# Designing a nanobody against thioredoxin

The target is a thioredoxin from unclassified Armatimonadota.

Target sequence: MSNPIIQLTTANFKSEVLDNETPILIDFWAPWCGPCRAMKPILAEVAETVAGKARIAQLNVDDEPEIASIFGISSIPTCYLMKGNRALTSFTGVLPPGEVASRILAKVDTV

Starting nanobody, numbered sequentially along the chain: QVQLQESGGGLVQAGGSLRLSCAAAGRTSGIYAVGWFRQAPGKEREFVGTMQLSDGSTYYADSVKGRFIISRDNAKNTVYLQMNSLKPEDTAVYYCAAVASDDPDAIFTFYWGQGTQVTVSS

In silico complex, binder last:
Amino acid sequence: MSNPIIQLTTANFKSEVLDNETPILIDFWAPWCGPCRAMKPILAEVAETVAGKARIAQLNVDDEPEIASIFGISSIPTCYLMKGNRALTSFTGVLPPGEVASRILAKVDTV
Amino acid sequence: QVQLQESGGGLVQAGGSLRLSCAAAGRTSGIYAVGWFRQAPGKEREFVGTMQLSDGSTYYADSVKGRFIISRDNAKNTVYLQMNSLKPEDTAVYYCAAVASDDPDAIFTFYWGQGTQVTVSS
């Protein structure tokens, strides 16, 4: 089963995130950010682990500064877990894939 | 929760002006950022501009910079989009959006309005 990493833009943000009740973890990153490159393989592993329960996305803050501004992004990498229009949890920095998956699943399984 | 309602849309000749309003109702005390987006028929939704309510700072898309101005009236819980020197390519449904800290089970909640139509004839 495929759970491809979604590339978020201003154009698809509403339909992919706000109008979709399936939880989605959004990784805010930029090409100039060295630690951000470590997140991509981590997120690929997390996407496999959470398939069927949550989706994984990335948003390039250089290309989409407007969305990053709304989220108040002050450091990268930063991840937000959204469900519909609600931001459920966030974290900054690189974490191991098991830890990322655990944080997602903890919020997916709460009412 | 917060409800957003846009108004002020309509038909205008190229070169004209319109002022859109976005009225917020409900639990509005937690709103800390607002924005405007637009969507032309058959096209994807695009960014117009944002305002941070804490300091009033604004940021605009290049296509509207210098022509559109976001302002607010705190007494009315209303944000405005003043659109000047309108062009036919500004024709779209305009949506306001807001981000609020109004749900104890969430870090923030993102709200969209229902949209108001702006039509600019050549």

All structures and binding outcomes here come from a model, and none is an experimental measurement.

## Mutant 1

In the binder's CDR3, Ala106 grazes the target's Arg86 and Ala87, while Phe110 rests against its Leu18, Ile70 and Asn85. What happens on changing alanine 106 to valine and phenylalanine 110 to tryptophan?

Result: Predicted affinity is higher, and both mutations are kept. Val106 settles against the target's Arg86, and Trp110 also reaches Phe13 and Phe71, retaining the backbone hydrogen bonds to Asn85. Fuller hydrophobic packing probably outweighs the loss of binder Asp103's salt bridge to Arg86.

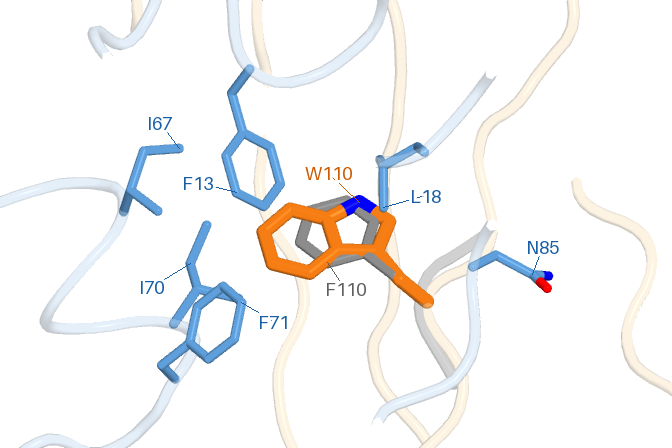
Phenylalanine 110 to tryptophan, with the old side chain gray, the new one orange and target residues, including Phe13, Leu18, Ile70 and Phe71, blue. Only one of the repeated predictions is pictured each time, with dashes for its possible hydrogen bonds; the description keeps to bonds found in a majority of the models.

## Mutant 2

Tyr32 in CDR1 brushes the target's Ile70, Leu53 in CDR2 has no lasting contact, and Ile107 in CDR3 lies across target Tyr80 and the Ala87–Ser90 strand. Does it help to change tyrosine 32 to arginine, leucine 53 to phenylalanine and isoleucine 107 to valine?

Result: Computed binding goes up, making this the best design so far. Arg32 only skims the target's Phe71 and Tyr80, Phe53 stays uninvolved, and Val107 covers less of the strand while keeping the backbone hydrogen bond to Ala87. These contacts do not explain the gain.

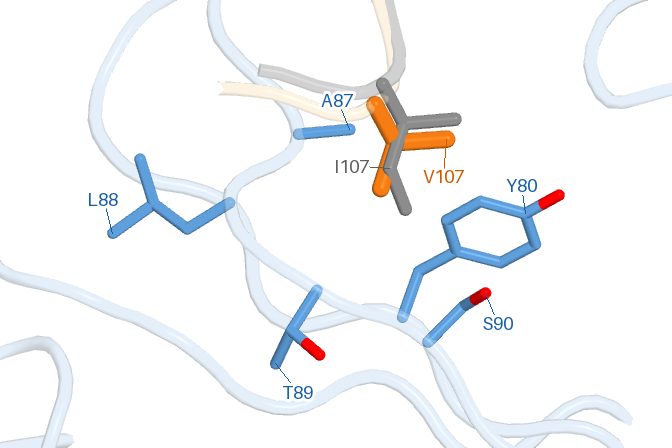
Isoleucine 107 to valine, beside target Tyr80 and Ala87–Ser90.

## Mutant 3

The binder's Val107 touches the target's Ala87 and Thr89. How does changing valine 107 to tryptophan fare?

Result: It underperforms badly in silico and is dropped. Trp107 keeps the backbone bond and even reaches the target's Ser90, so lost contacts are not the explanation. The ring may be too bulky to sit comfortably against this strand.

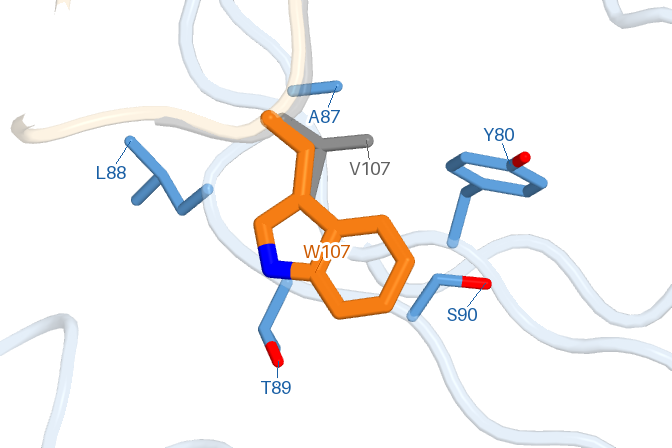
Valine 107 to tryptophan, beside target Ala87, Thr89 and Ser90.

## Mutant 4

In CDR2, Thr50 hydrogen-bonds to the target's Ser69 and touches Ile70, while Gln52 bonds to Ser69's backbone. What follows from changing threonine 50 to arginine and glutamine 52 to glutamate?

Result: Predicted affinity is much lower, so neither is kept. Arg50 preserves threonine's contacts, but Glu52 loses the hydrogen bond, plausibly because a carboxylate cannot donate one to a backbone carbonyl. Arginine's bulk and charge may also cost something.

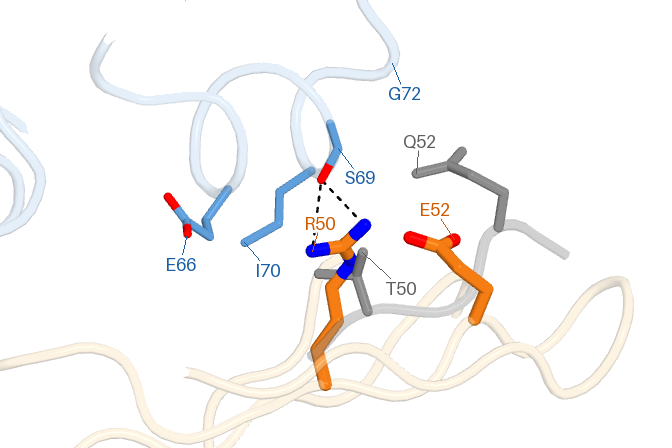
Threonine 50 to arginine and glutamine 52 to glutamate, near target Ser69 and Ile70.

## Mutant 5

The binder's Thr109 meets the target's Asn85 and Arg86, and Trp110 occupies the hydrophobic patch around Leu18. What about changing threonine 109 to proline and tryptophan 110 to leucine?

Result: The pair is computed to be strongly unfavorable and is discarded. The model cannot place this mutant reliably, so its contacts are unknown. Proline might distort the backbone pairing with the target, and leucine might underfill the patch.

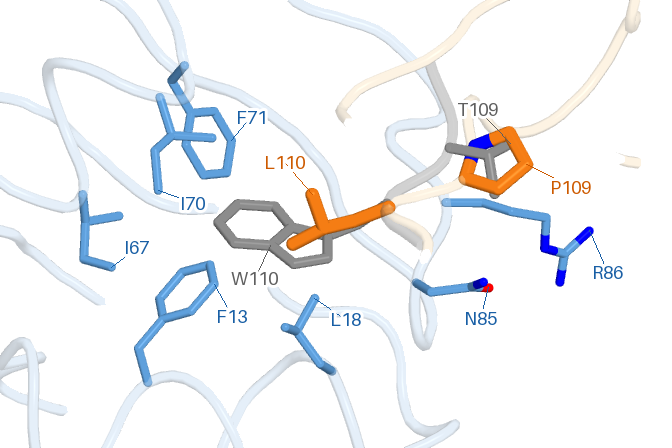
Tryptophan 110 to leucine and threonine 109 to proline, laid onto the earlier design's pose near target Leu18, Asn85 and Arg86.

## Mutant 6

Val107 still sits against the target's Ala87 and Thr89. What does changing valine 107 to leucine do?

Result: Computed binding is essentially unchanged, and valine stays. Leu107 adds the target's Tyr80 and Leu88, but other contacts shift, with binder Phe108 losing target Met82. Gains and losses may cancel, and the position seems to accept modest aliphatic side chains.

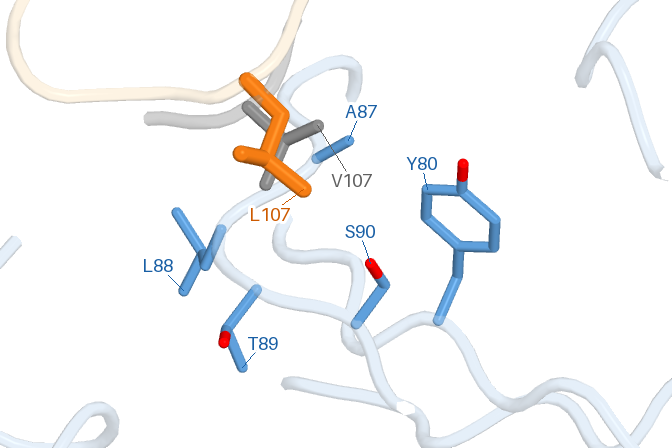
Valine 107 to leucine, beside target Tyr80 and Ala87–Thr89.

## Mutant 7

In CDR2, Thr50 and Gln52 hydrogen-bond to the target's Ser69, and Tyr59 leans on Pro65 and Ser69. What comes of changing threonine 50 to tyrosine, glutamine 52 to threonine and tyrosine 59 to tryptophan?

Result: The mutant scores below the best design so far in the model and is set aside. Tyr50 touches the target's Ser69 and Ile70, Trp59 shifts to Glu66, and Thr52 hardly reaches Ser69. The added aromatic surface apparently fails to replace the lost hydrogen bonds.

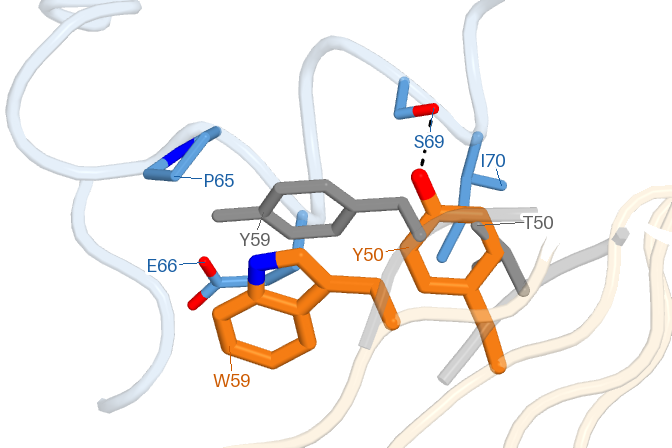
Tyrosine 59 to tryptophan and threonine 50 to tyrosine, near target Glu66, Ser69 and Ile70.

## Mutant 8

The binder's Arg32 skims the target's Phe71 and Tyr80, Tyr59 covers Pro65 and Ser69, and Asp105 in CDR3 brushes Leu88 and Lys107. What if we change arginine 32 to tyrosine, tyrosine 59 to asparagine and aspartate 105 to glutamine?

Result: Computed binding goes down sharply, and none is retained. All three new residues make only glancing contact. Asn59 gives up the ring's packing, and Gln105 removes a negative charge near the target's Lys107, but their individual costs cannot be separated from that of Tyr32.

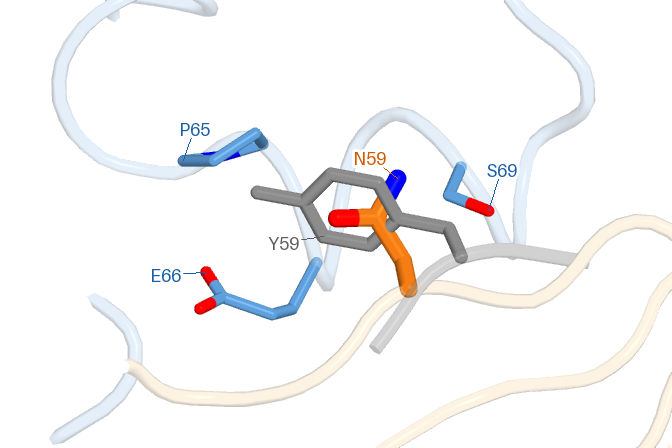
Tyrosine 59 to asparagine, near target Pro65, Glu66 and Ser69.

## Mutant 9

The binder's Gln52 hydrogen-bonds to the backbone of target Ser69. What is the effect of changing glutamine 52 to tyrosine?

Result: Predicted affinity is lower, so glutamine remains. Tyr52 lies against the target's Gly72 and makes no hydrogen bond. This isolated mutation suggests that the amide's bond is worth more here than ring packing.

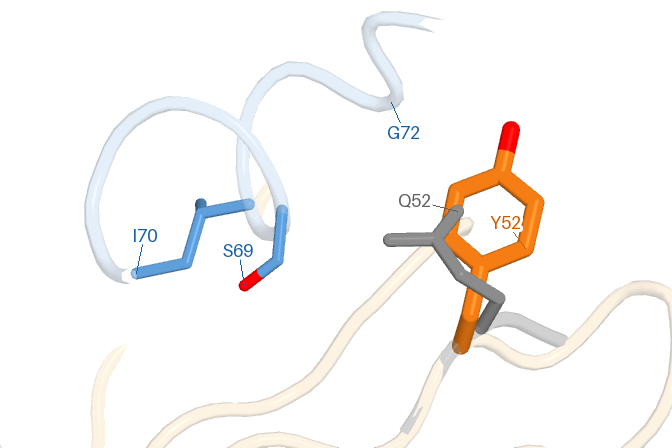
Glutamine 52 to tyrosine, near target Ser69 and Gly72.

## Mutant 10

Binder Thr109 contacts the target's Asn85 and Arg86, while Trp110 spans Phe13, Leu18, Ile70 and Phe71. How does the design respond to changing threonine 109 to asparagine and tryptophan 110 to threonine?

Result: It scores far below the best design so far in silico and is not pursued. Asn109 makes only faint contact. Thr110 still hydrogen-bonds to the target's Asn85 but retains just Phe71 from the hydrophobic patch, and leaving that surface uncovered is the likely cost.

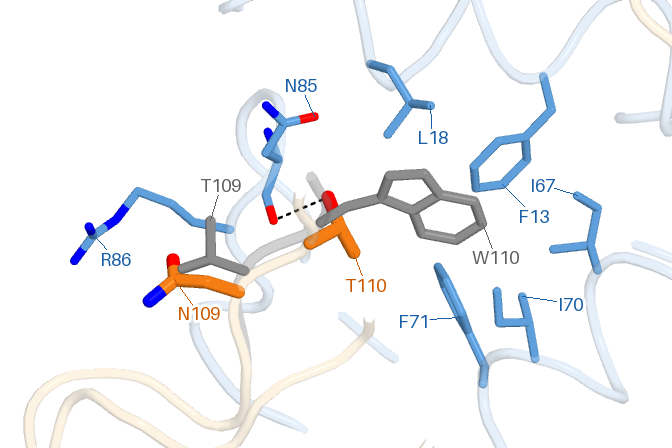
Tryptophan 110 to threonine and threonine 109 to asparagine, near target Leu18, Phe71 and Asn85.

## Mutant 11

The binder's Tyr59 rests on the target's Pro65 and Ser69. Does changing tyrosine 59 to phenylalanine matter?

Result: Predicted affinity holds about level, and tyrosine stays. Phe59 keeps those contacts and adds the target's Glu66, suggesting that the ring does the work and the hydroxyl is dispensable.

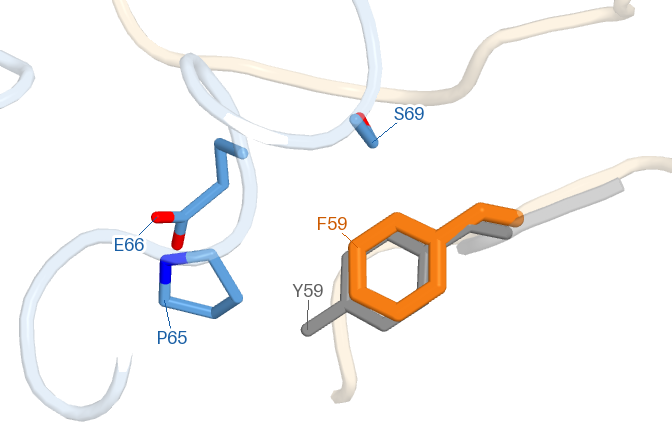
Tyrosine 59 to phenylalanine, near target Pro65, Glu66 and Ser69.

## Mutant 12

Binder Val107 pairs its backbone with the target's Ala87, and Trp110 covers the patch around Leu18. What happens on changing valine 107 to proline and tryptophan 110 to phenylalanine?

Result: The mutant underperforms heavily in silico and is abandoned. Pro107, lacking an amide hydrogen, loses the bond to target Ala87, while Phe110 no longer reaches Phe13 or Phe71. Both losses probably contribute.

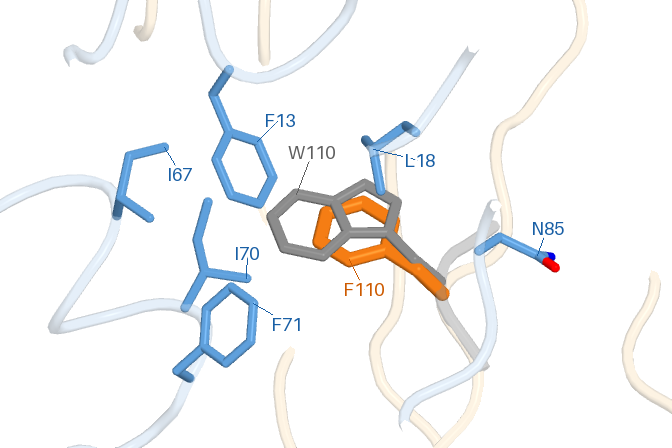
Tryptophan 110 to phenylalanine, near target Phe13, Leu18, Ile70 and Phe71.

## Mutant 13

Val99 in CDR3 touches the target's Ile70. What does changing valine 99 to leucine achieve?

Result: Computed binding goes up markedly, giving a new best design so far. Leu99 still touches only Ile70, but binder Arg32 now hydrogen-bonds to the target's Tyr80 and Phe71 backbone, and Gln52 to the Ile70 backbone. Although binder Trp110 loses Phe71 and Thr109 loosens from Asn85, the longer side chain may seat the neighboring loops better.

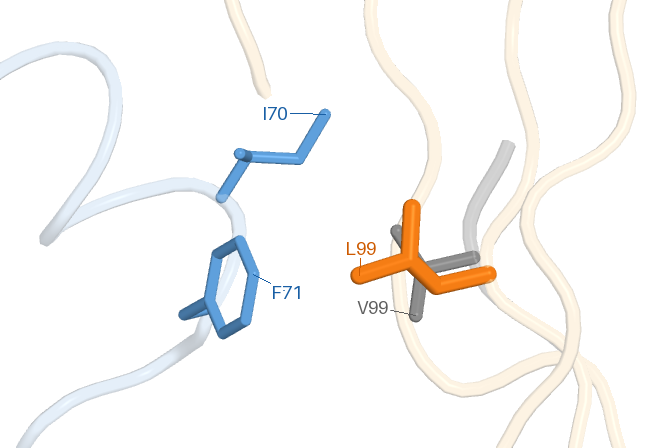
Valine 99 to leucine, beside target Ile70 and Phe71.

## Mutant 14

Ala33 in CDR1 grazes the target's Ile70, Tyr59 covers Pro65, Glu66 and Ser69, and Thr109 brushes Asn85 and Arg86. What about changing alanine 33 to phenylalanine, tyrosine 59 to tryptophan and threonine 109 to glutamine?

Result: The combination is computed to be highly unfavorable, and Leu99 is carried on without it. Gln109 gains a hydrogen bond to target Arg86, but Trp59 keeps only Pro65, Phe33 finds no stable contact, and binder Arg32 loses its hydrogen bonds. The bulky ring next door may displace Arg32.

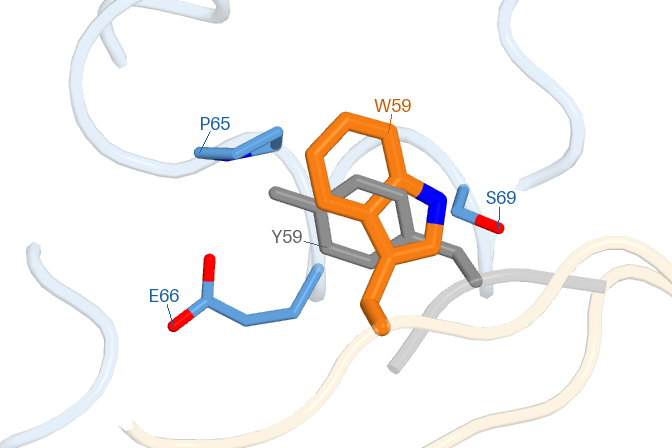
Tyrosine 59 to tryptophan, near target Pro65, Glu66 and Ser69.

## Mutant 15

Binder Tyr59 lies along the target's Pro65, Glu66 and Ser69, Asp105 grazes Leu88, Lys107 and Val111, and Val106 meets Arg86 and Leu88. What follows from changing tyrosine 59 to arginine, aspartate 105 to tryptophan and valine 106 to alanine?

Result: Predicted affinity is far lower, and all three are dropped. Arg59 forms no salt bridge with target Glu66, and Trp105 and Ala106 make only slight contact. Thinner packing and the lost negative charge may both matter.

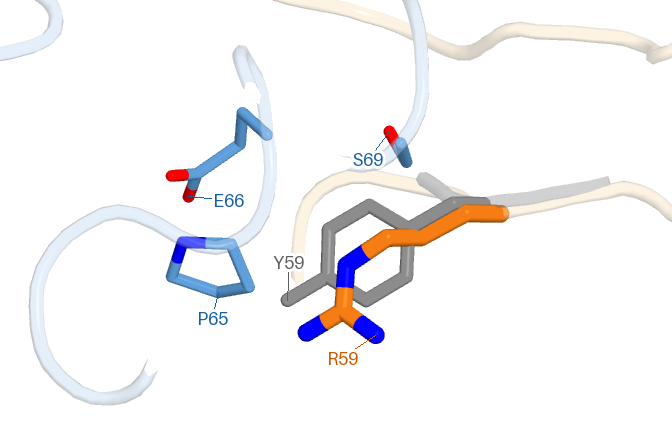
Tyrosine 59 to arginine, near target Pro65, Glu66 and Ser69.

## Mutant 16

Binder Tyr59 covers the target's Pro65, Glu66 and Ser69, and Leu99 sits against Ile70. How does changing tyrosine 59 to asparagine and leucine 99 to tryptophan fare?

Result: Computed binding goes down, so neither is adopted. Asn59 scarcely reaches the target. Trp99 still touches Ile70, but binder Phe37 loses that contact and Arg32 its bond to target Tyr80, suggesting some crowding.

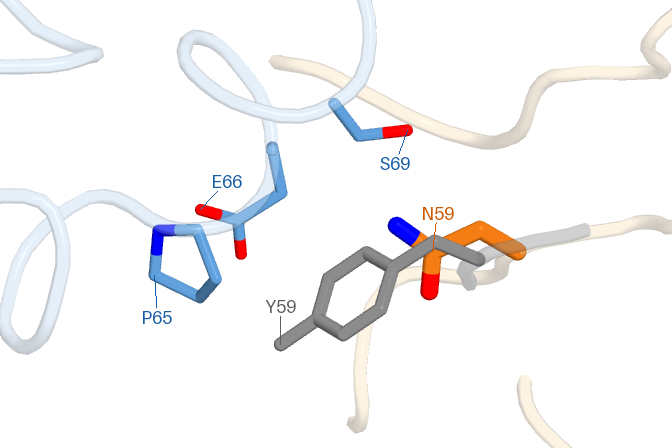
Tyrosine 59 to asparagine, near target Pro65, Glu66 and Ser69.

## What the target wants

The best design overall is mutant 13, which far outperforms the start in silico and has a confidently predicted interface. It carries Arg32, Phe53, Leu99, Val106, Val107 and Trp110.

Final sequence: QVQLQESGGGLVQAGGSLRLSCAAAGRTSGIRAVGWFRQAPGKEREFVGTMQFSDGSTYYADSVKGRFIISRDNAKNTVYLQMNSLKPEDTAVYYCAALASDDPDVVFTWYWGQGTQVTVSS

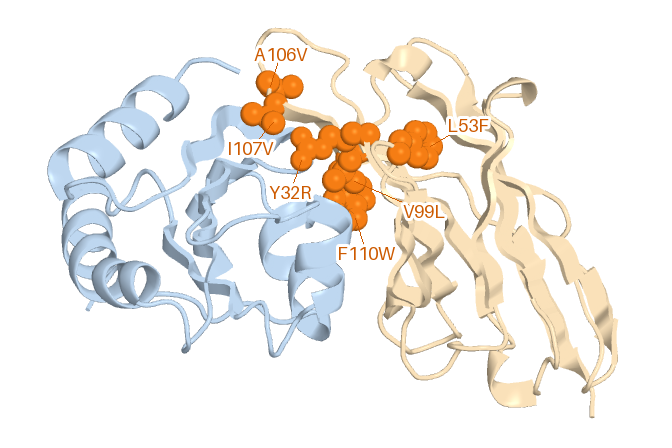
The final complex, with the target pale blue, the binder pale orange and side chains that differ from the start as orange spheres.

The predictions favor a CDR3 whose backbone pairs with the target's Asn85 and Ala87, with aromatics covering the nearby hydrophobic surface. Binder Trp110 reaches the target's Phe13, Leu18 and Ile70, while the unchanged Phe108 covers Phe71, Tyr80 and Met82. Medium aliphatic side chains suit the binder's other CDR3 contacts: leucine at 99, valine at 106, and valine or leucine at 107.

Around the target's Pro65–Phe71 stretch, the predictions favor tyrosine or phenylalanine at binder position 59 and hydrogen-bond donors in Gln52 and Arg32, though Arg32 is never tested alone.

They argue against tryptophan at 107 and tyrosine at 52. Less certainly, because these mutations come in combinations, they also disfavor proline at 107 or 109, smaller residues at 110, bulk at 33 or 50, and loss of the ring at 59.